# Designing a minibinder for a VOC family protein

The target is a VOC family protein from unclassified Pelagibacteraceae.

Target sequence: MFYSGLCFGTDDLKKSGDFYDKVFKTIGVIRHQTTENEVGYGKNGEDECFWIIKPFNKKNATHGNGTQMIITAETKEHVDLFYDTAINSGGFDEGEPGLRDHTPNYYGAYIRDLDGNKIHIYTILN

Starting binder: MDYKDLDVIDLQLILVGAIEESDDEEEADLYRRVIKYLVNGGDASDNPEYAELARAAIRKYEAQ

Computed backbone of the complex, before any changes:
């Protein structure tokens, strides 16, 4: 892996943190730290690799057109649980869990977080 | 342990494990229904069948 992590912007650090606490737990990712300007996440016993942040320029957060985080899940059931948890935590649907035609056995879903940041989660079925 | 002592997402993950360990698709579908119920804010203690399924999943988890 050639990159160390990803930041998404938010206008409400507490609400975004509450969202990611639930959603990321479904894939074994937990909150490591909270400061006045960011919340950091990583797997238990590993370094932080994802942050939600208040934008440094103090303007409202935006989400990029054509930008997404991509997560590889262990199983189909983890894809389903991640998606269902995101939707029930106030996230938005961008593609229900299902097979994707571009790759054999590719099972994935798309959501947006509370700030419109896009996340794709998938697994390859065995 | 009992499902009442678990965080709800930990219980959901235990149910995912029970699905992965199941050789019977009908049994796996029962665990999926419990997961959906819990994700939508349901409490397993309000449904005796789901409470028993949660306990069965925990027993599978503890046996590993």
């Amino acid at each position: 892996m050639f990159y160390s992590g990803l930041c998404f912007g938010t206008d409400d650090l507490k609400k975004s943190g509450d969202f990611y606490d639930k959603v990321f737990k479904t894939i074994g990712v937990i909150r490591h730290q909270t400061t006045e300007n960011e919340v950091g996440y990583g797997k238990n016993g590993e370094d932080e690799c994802f942050w939600i942040i208040k934008p440094f320029n103090k303007k409202n957060a935006t989400h990029g057109n054509g930008t997404q985080m991509i997560i590889t899940a262990e199983t189909k059931e983890h894809v389903d649980l991640f998606y269902d948890t995101a939707i029930n935590s106030g996230g938005f649907d961008e593609g229900e869990p299902g097979l994707r035609d571009h790759t054999p056995n590719y099972y994935g879903a798309y959501i947006r977080d509370l700030d419109g940041n896009k996340i794709h989660i998938y697994t390859i079925l065995n | 342990m009992d499902y009442k002592d678990l965080d709800v997402i930990d219980l959901q993950l235990i149910l995912v494990g029970a699905i992965e360990e199941s050789d019977d698709e009908e049994e796996a579908d029962l665990y999926r229904r419990v997961i959906k119920y819990l994700v939508n804010g349901g409490d397993a203690s309000d449904n005796p069948e789901y409470a028993e399924l949660a306990r069965a999943a925990i027993r599978k988890y503890e046996a590993q």

All structures and binding outcomes here are computed predictions, and none has been tested by experiment.

## Variant 1: D7→Q

D7, in a binder loop, forms a salt bridge with the target's K25. How should D7→Q rank against the baseline, the starting binder, in predicted binding?

Result: Far below it. The variant has no reliable bound pose. Glutamine is polar but neutral, so the lost attraction to K25 is a likely cause.

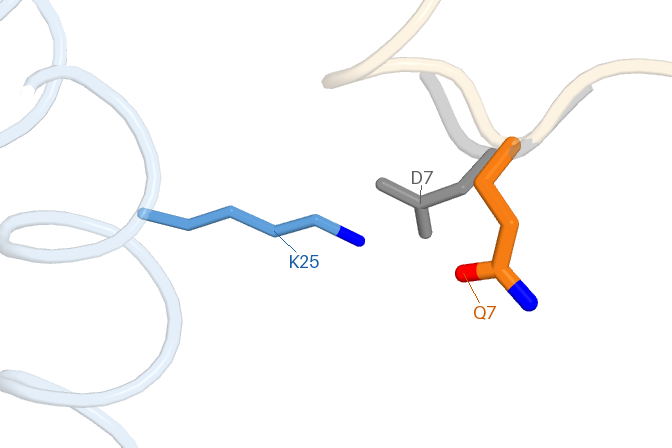
D7→Q beside target K25, with the old side chain gray, the new one orange and target residues blue. Each close-up shows one of several predicted models, with close polar atoms joined by dashes; some don't hold up in repeat predictions, and the text doesn't count them.

## Variant 2: E20→N

E20, on the binder's first helix, hydrogen-bonds to and rests against target T75, close to the like-charged E77. Should we expect E20→N to leave binding intact, or change it?

Result: Leave it about intact. N20 still touches T75, but both the hydrogen bond and the charge conflict disappear. These may cancel, or neither may matter much. The baseline keeps E20.

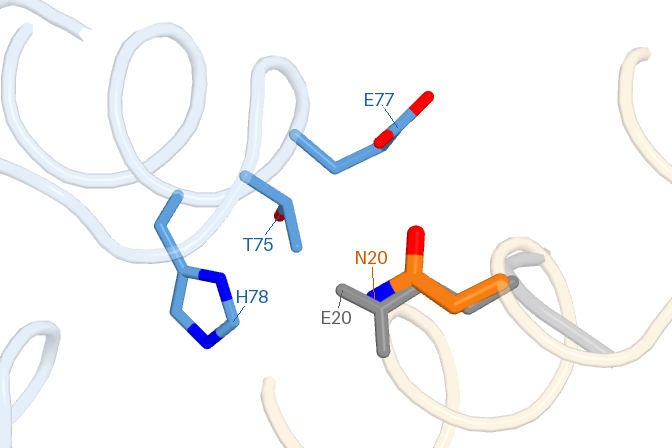
E20→N with target T75, E77 and H78.

## Variant 3: E20→D

E20→D shortens the same binder side chain, which contacts target T75 and lies near E77. What is the predicted effect on binding?

Result: Negligible. D20 loses T75 and stays near E77, while binder I9 loses contact with target T26. Both replacements suggest that the hydrogen bond to T75 is dispensable. The baseline stands.

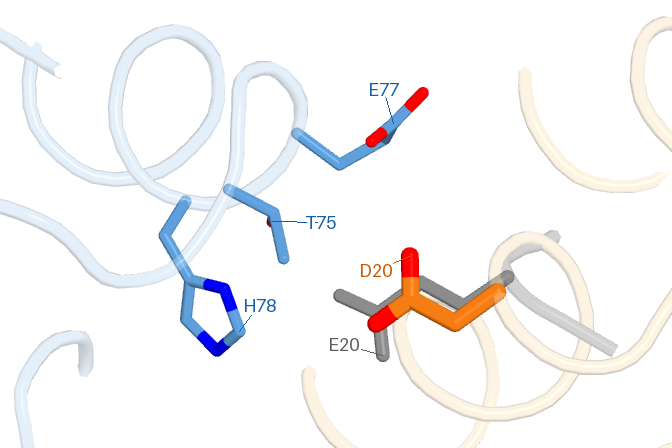
E20→D with target T75, E77 and H78.

## Variant 4: Q12→A

Q12, on the binder's first helix, lies against target L81. Is predicted binding worse or better with Q12→A?

Result: Far better. A12 still meets L81, although binder I9 no longer touches target K22. A methyl group probably suits the hydrophobic leucine better than a long side chain whose amide prefers water. Q12→A joins the baseline.

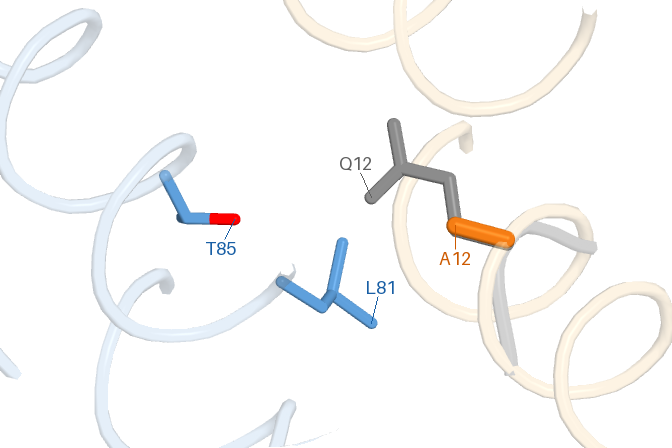
Q12→A with target L81 and T85.

## Variant 5: R32→Y

R32, on the binder's second helix, forms a salt bridge with target E77 and sits near the like-charged K76. Would R32→Y be a step backward?

Result: Yes, predicted binding worsens greatly. Y32 leans on target D80 instead. The salt bridge seems to be worth more than the new contact and the relief from K76 together. R32 stays.

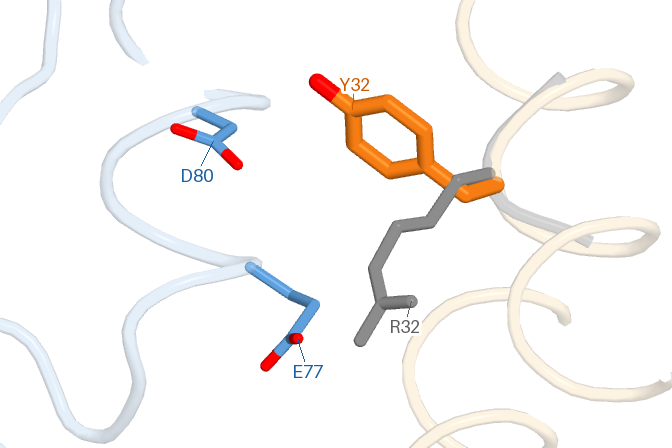
R32→Y with target E77 and D80.

## Variant 6: D10→Y

D10, on the binder's first helix, shares target K25 with D7 through a salt bridge of its own. Following D10→Y, how does the binder compare with the baseline?

Result: It is predicted to bind worse. Y10 makes no lasting contact with the target, so a charge pair appears to be lost with nothing in return. D10 stays.

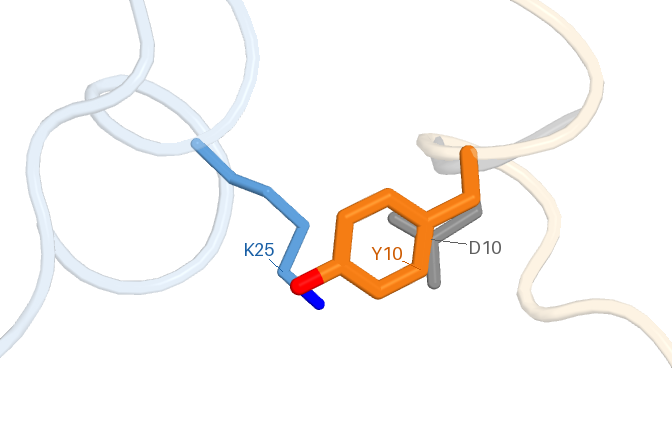
D10→Y with target K25.

## Variant 7: D7→G

D7→G removes the binder loop side chain that pairs with target K25. Where should this variant rank in predicted binding?

Result: Below the baseline. G7 has no persistent contact with the target. Both replacements of D7 remove its charge and both do harm, which points to the salt bridge. The contacts do not explain why glutamine's setback was larger. D7 stays.

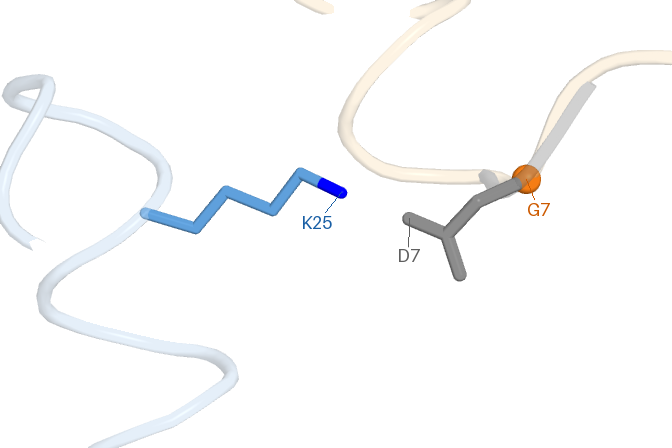
D7→G with target K25.

## Variant 8: I9→F

In the current baseline, I9 on the binder's first helix nestles against target K25, T26 and T85. Should we expect I9→F to preserve binding, or change it?

Result: Change it, much for the worse. No convincing bound arrangement emerges. Both residues are hydrophobic, so shape is the likely problem: the broad, rigid ring may not fit where isoleucine does. I9 stays.

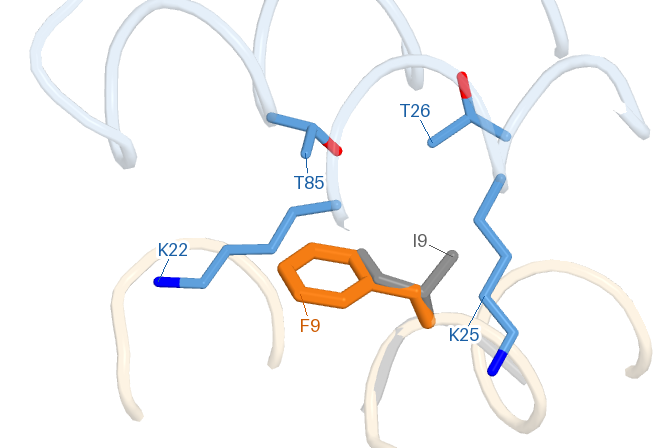
I9→F with target K22, K25, T26 and T85.

## Variant 9: N40→A

N40, on the binder's second helix, hydrogen-bonds to target N88. In brief, what does N40→A do to predicted binding?

Result: A large improvement. A40 only grazes N88, and binder K36 loses its close packing against target D84 while keeping the salt bridge. The contacts alone do not explain the gain. Alanine may stabilize the helix, since it favors that shape much more than asparagine does. N40→A joins Q12→A in the baseline.

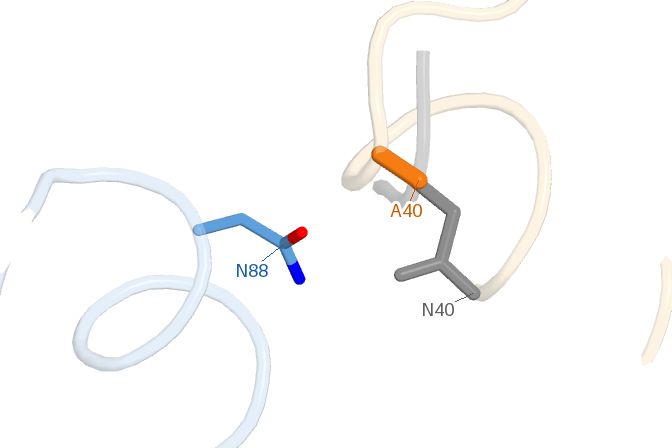
N40→A with target N88.

## Variant 10: K36→H

K36, on the binder's second helix, forms a salt bridge with target D84. Is predicted binding worse or better with K36→H?

Result: Worse. H36 reaches D84 with a hydrogen bond. Histidine is mostly uncharged at neutral pH, so it probably cannot match lysine's attraction to the carboxylate. K36 stays.

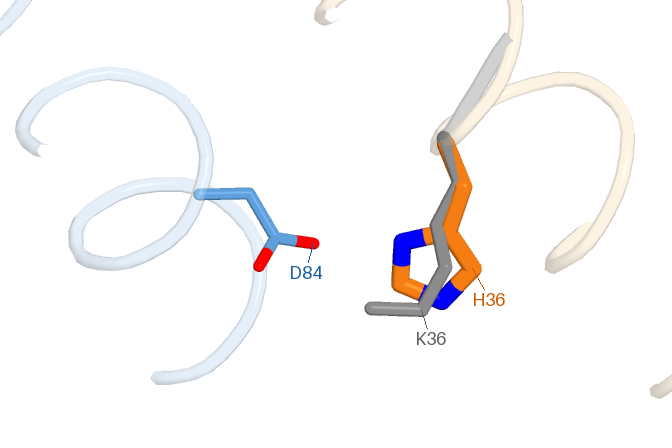
K36→H with target D84.

## Variant 11: A40→K

The binder's A40 makes only slight contact with target N88. Would A40→K be a step backward?

Result: Yes, binding is predicted to weaken. K40 also just brushes N88, and binder V39 loses contact with target D84. The long, charged side chain gains no partner and may disturb its neighbor's fit. A40 stays.

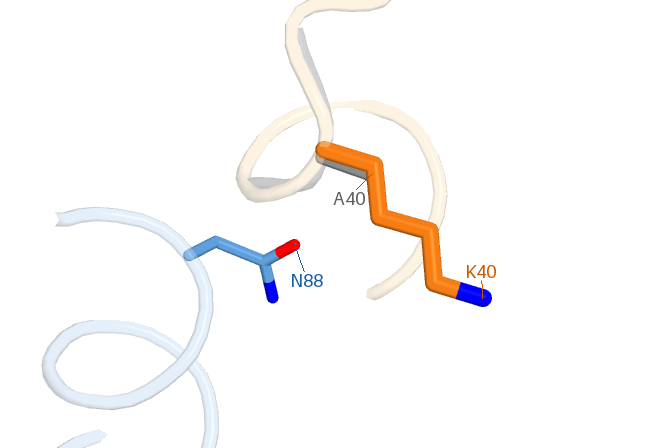
A40→K with target N88.

## Variant 12: A40→D

A40→D puts a short acidic side chain at the same binder position, where alanine skims target N88. How does this variant compare with the baseline?

Result: It is predicted to bind far worse. D40 hydrogen-bonds to N88, as the original asparagine did, yet both trail alanine badly. That bond may not repay the cost of shedding water, and both residues are poor helix formers. A40 stays.

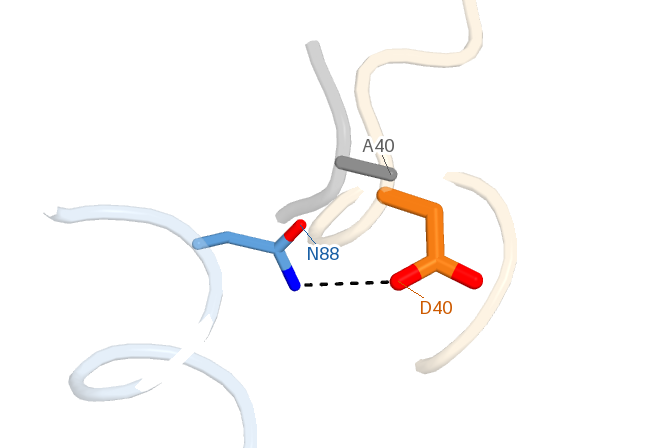
A40→D with target N88.

## Variant 13: V16→Q

V16, on the binder's first helix, rests against target E77. How should V16→Q rank against the baseline in predicted binding?

Result: Far below it. Q16 touches E77 and L81 and hydrogen-bonds to the E77 backbone, while binder E20 loses its hold on target T75. That loss was tolerated in E20→D, so the likelier cause is a longer, polar side chain crowding a spot suited to valine. V16 stays.

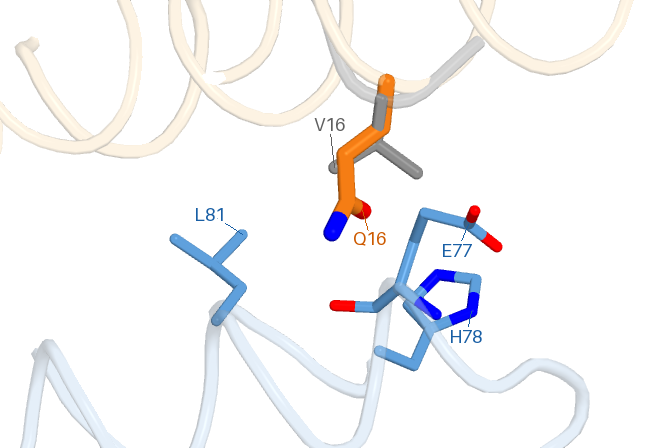
V16→Q with target E77, H78 and L81.

## Variant 14: V39→I

In the current baseline, V39 on the binder's second helix sits against target D84, T85 and N88. Should we expect V39→I to leave binding intact, or change it?

Result: Leave it essentially intact. I39 keeps D84 and N88 and trades T85 for L81. The site apparently accepts a slightly larger branched, nonpolar residue without rewarding it. The baseline keeps V39.

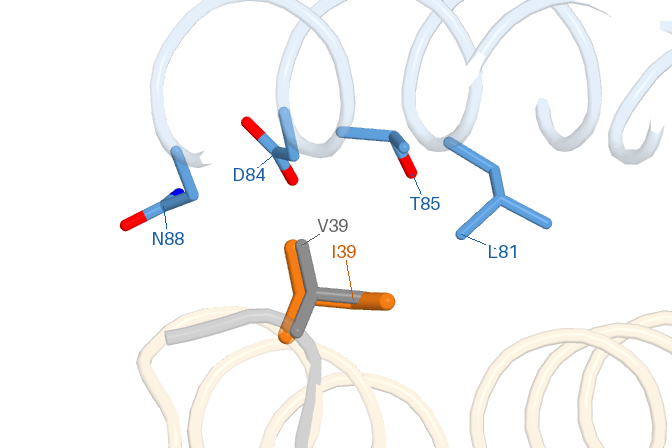
V39→I with target L81, D84, T85 and N88.

## Variant 15: L13→P

L13, on the binder's first helix, lies against target T26 and L81. In brief, what does L13→P do to predicted binding?

Result: A steep decline. The binder no longer settles into a dependable pose. Proline removes leucine's hydrophobic reach and lacks the backbone NH that a helix needs, so either packing or folding could be responsible. L13 stays.

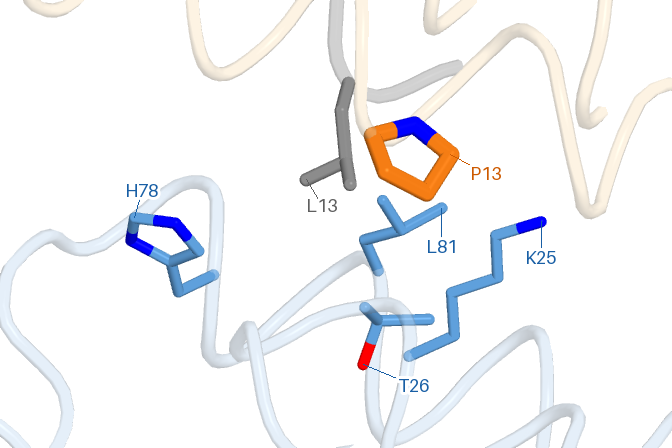
L13→P with target K25, T26, H78 and L81.

## Variant 16: V39→T

V39→T swaps a methyl for a hydroxyl on the binder side chain that touches target D84, T85 and N88. Is predicted binding worse or better?

Result: Worse. T39 retains only the contact with D84. Threonine is about valine's size, and isoleucine was tolerated, so nonpolar character seems to be what matters here. V39 stays.

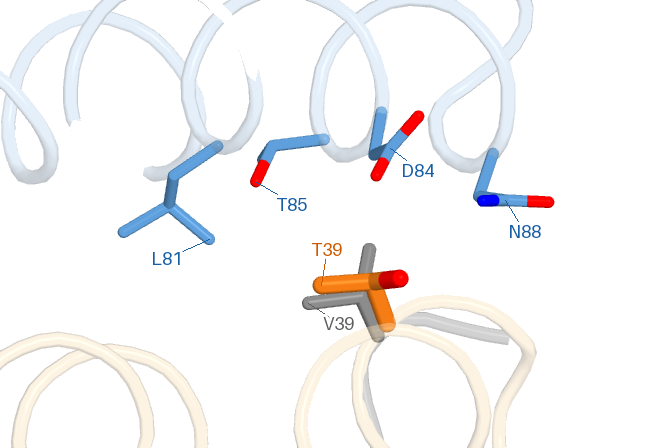
V39→T with target L81, D84, T85 and N88.

## The final design

The best design carries Q12→A and N40→A. Its interface is modelled with confidence, and it is predicted to bind far better than the starting binder.

Final binder: MDYKDLDVIDLALILVGAIEESDDEEEADLYRRVIKYLVAGGDASDNPEYAELARAAIRKYEAQ

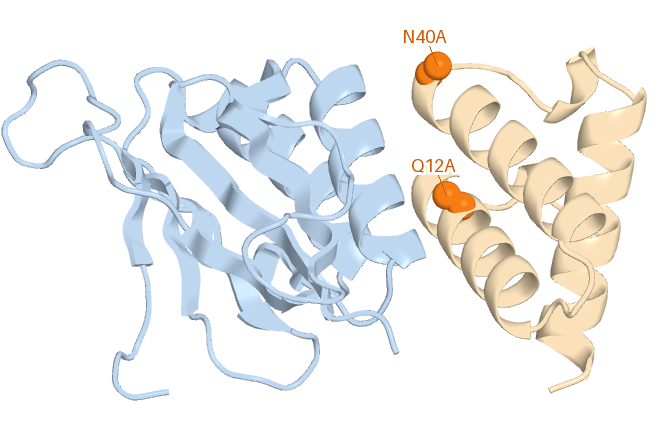
The final complex, with the target pale blue, the binder pale orange and the side chains that differ from the start as orange spheres.

## What this target wants from a binder

The predictions favor nonpolar packing flanked by salt bridges on a mostly helical patch of the target. The binder's acidic D7 and D10 pair with target K25, while its basic R32 and K36 pair with target E77 and D84, respectively. Every uncharged replacement tried at these positions weakens predicted binding.

For packing, the predictions favor aliphatic side chains of moderate size: binder I9 against target K25 and T26, L13 against T26 and L81, V16 against E77, and valine or isoleucine at 39 beside D84 and N88. Binder I19 also touches E77 but is never varied. Alanine is the best residue tried at binder positions 12 and 40, facing target L81 and N88. Position 20 accepts glutamate, aspartate or asparagine about equally.

The predictions argue against an aromatic ring at binder position 9, proline at 13, and polar or charged side chains at 12, 16, 39 and 40. They also caution against chasing hydrogen bonds: the variants that gain one at 16, 36 or 40 all fall below the baseline.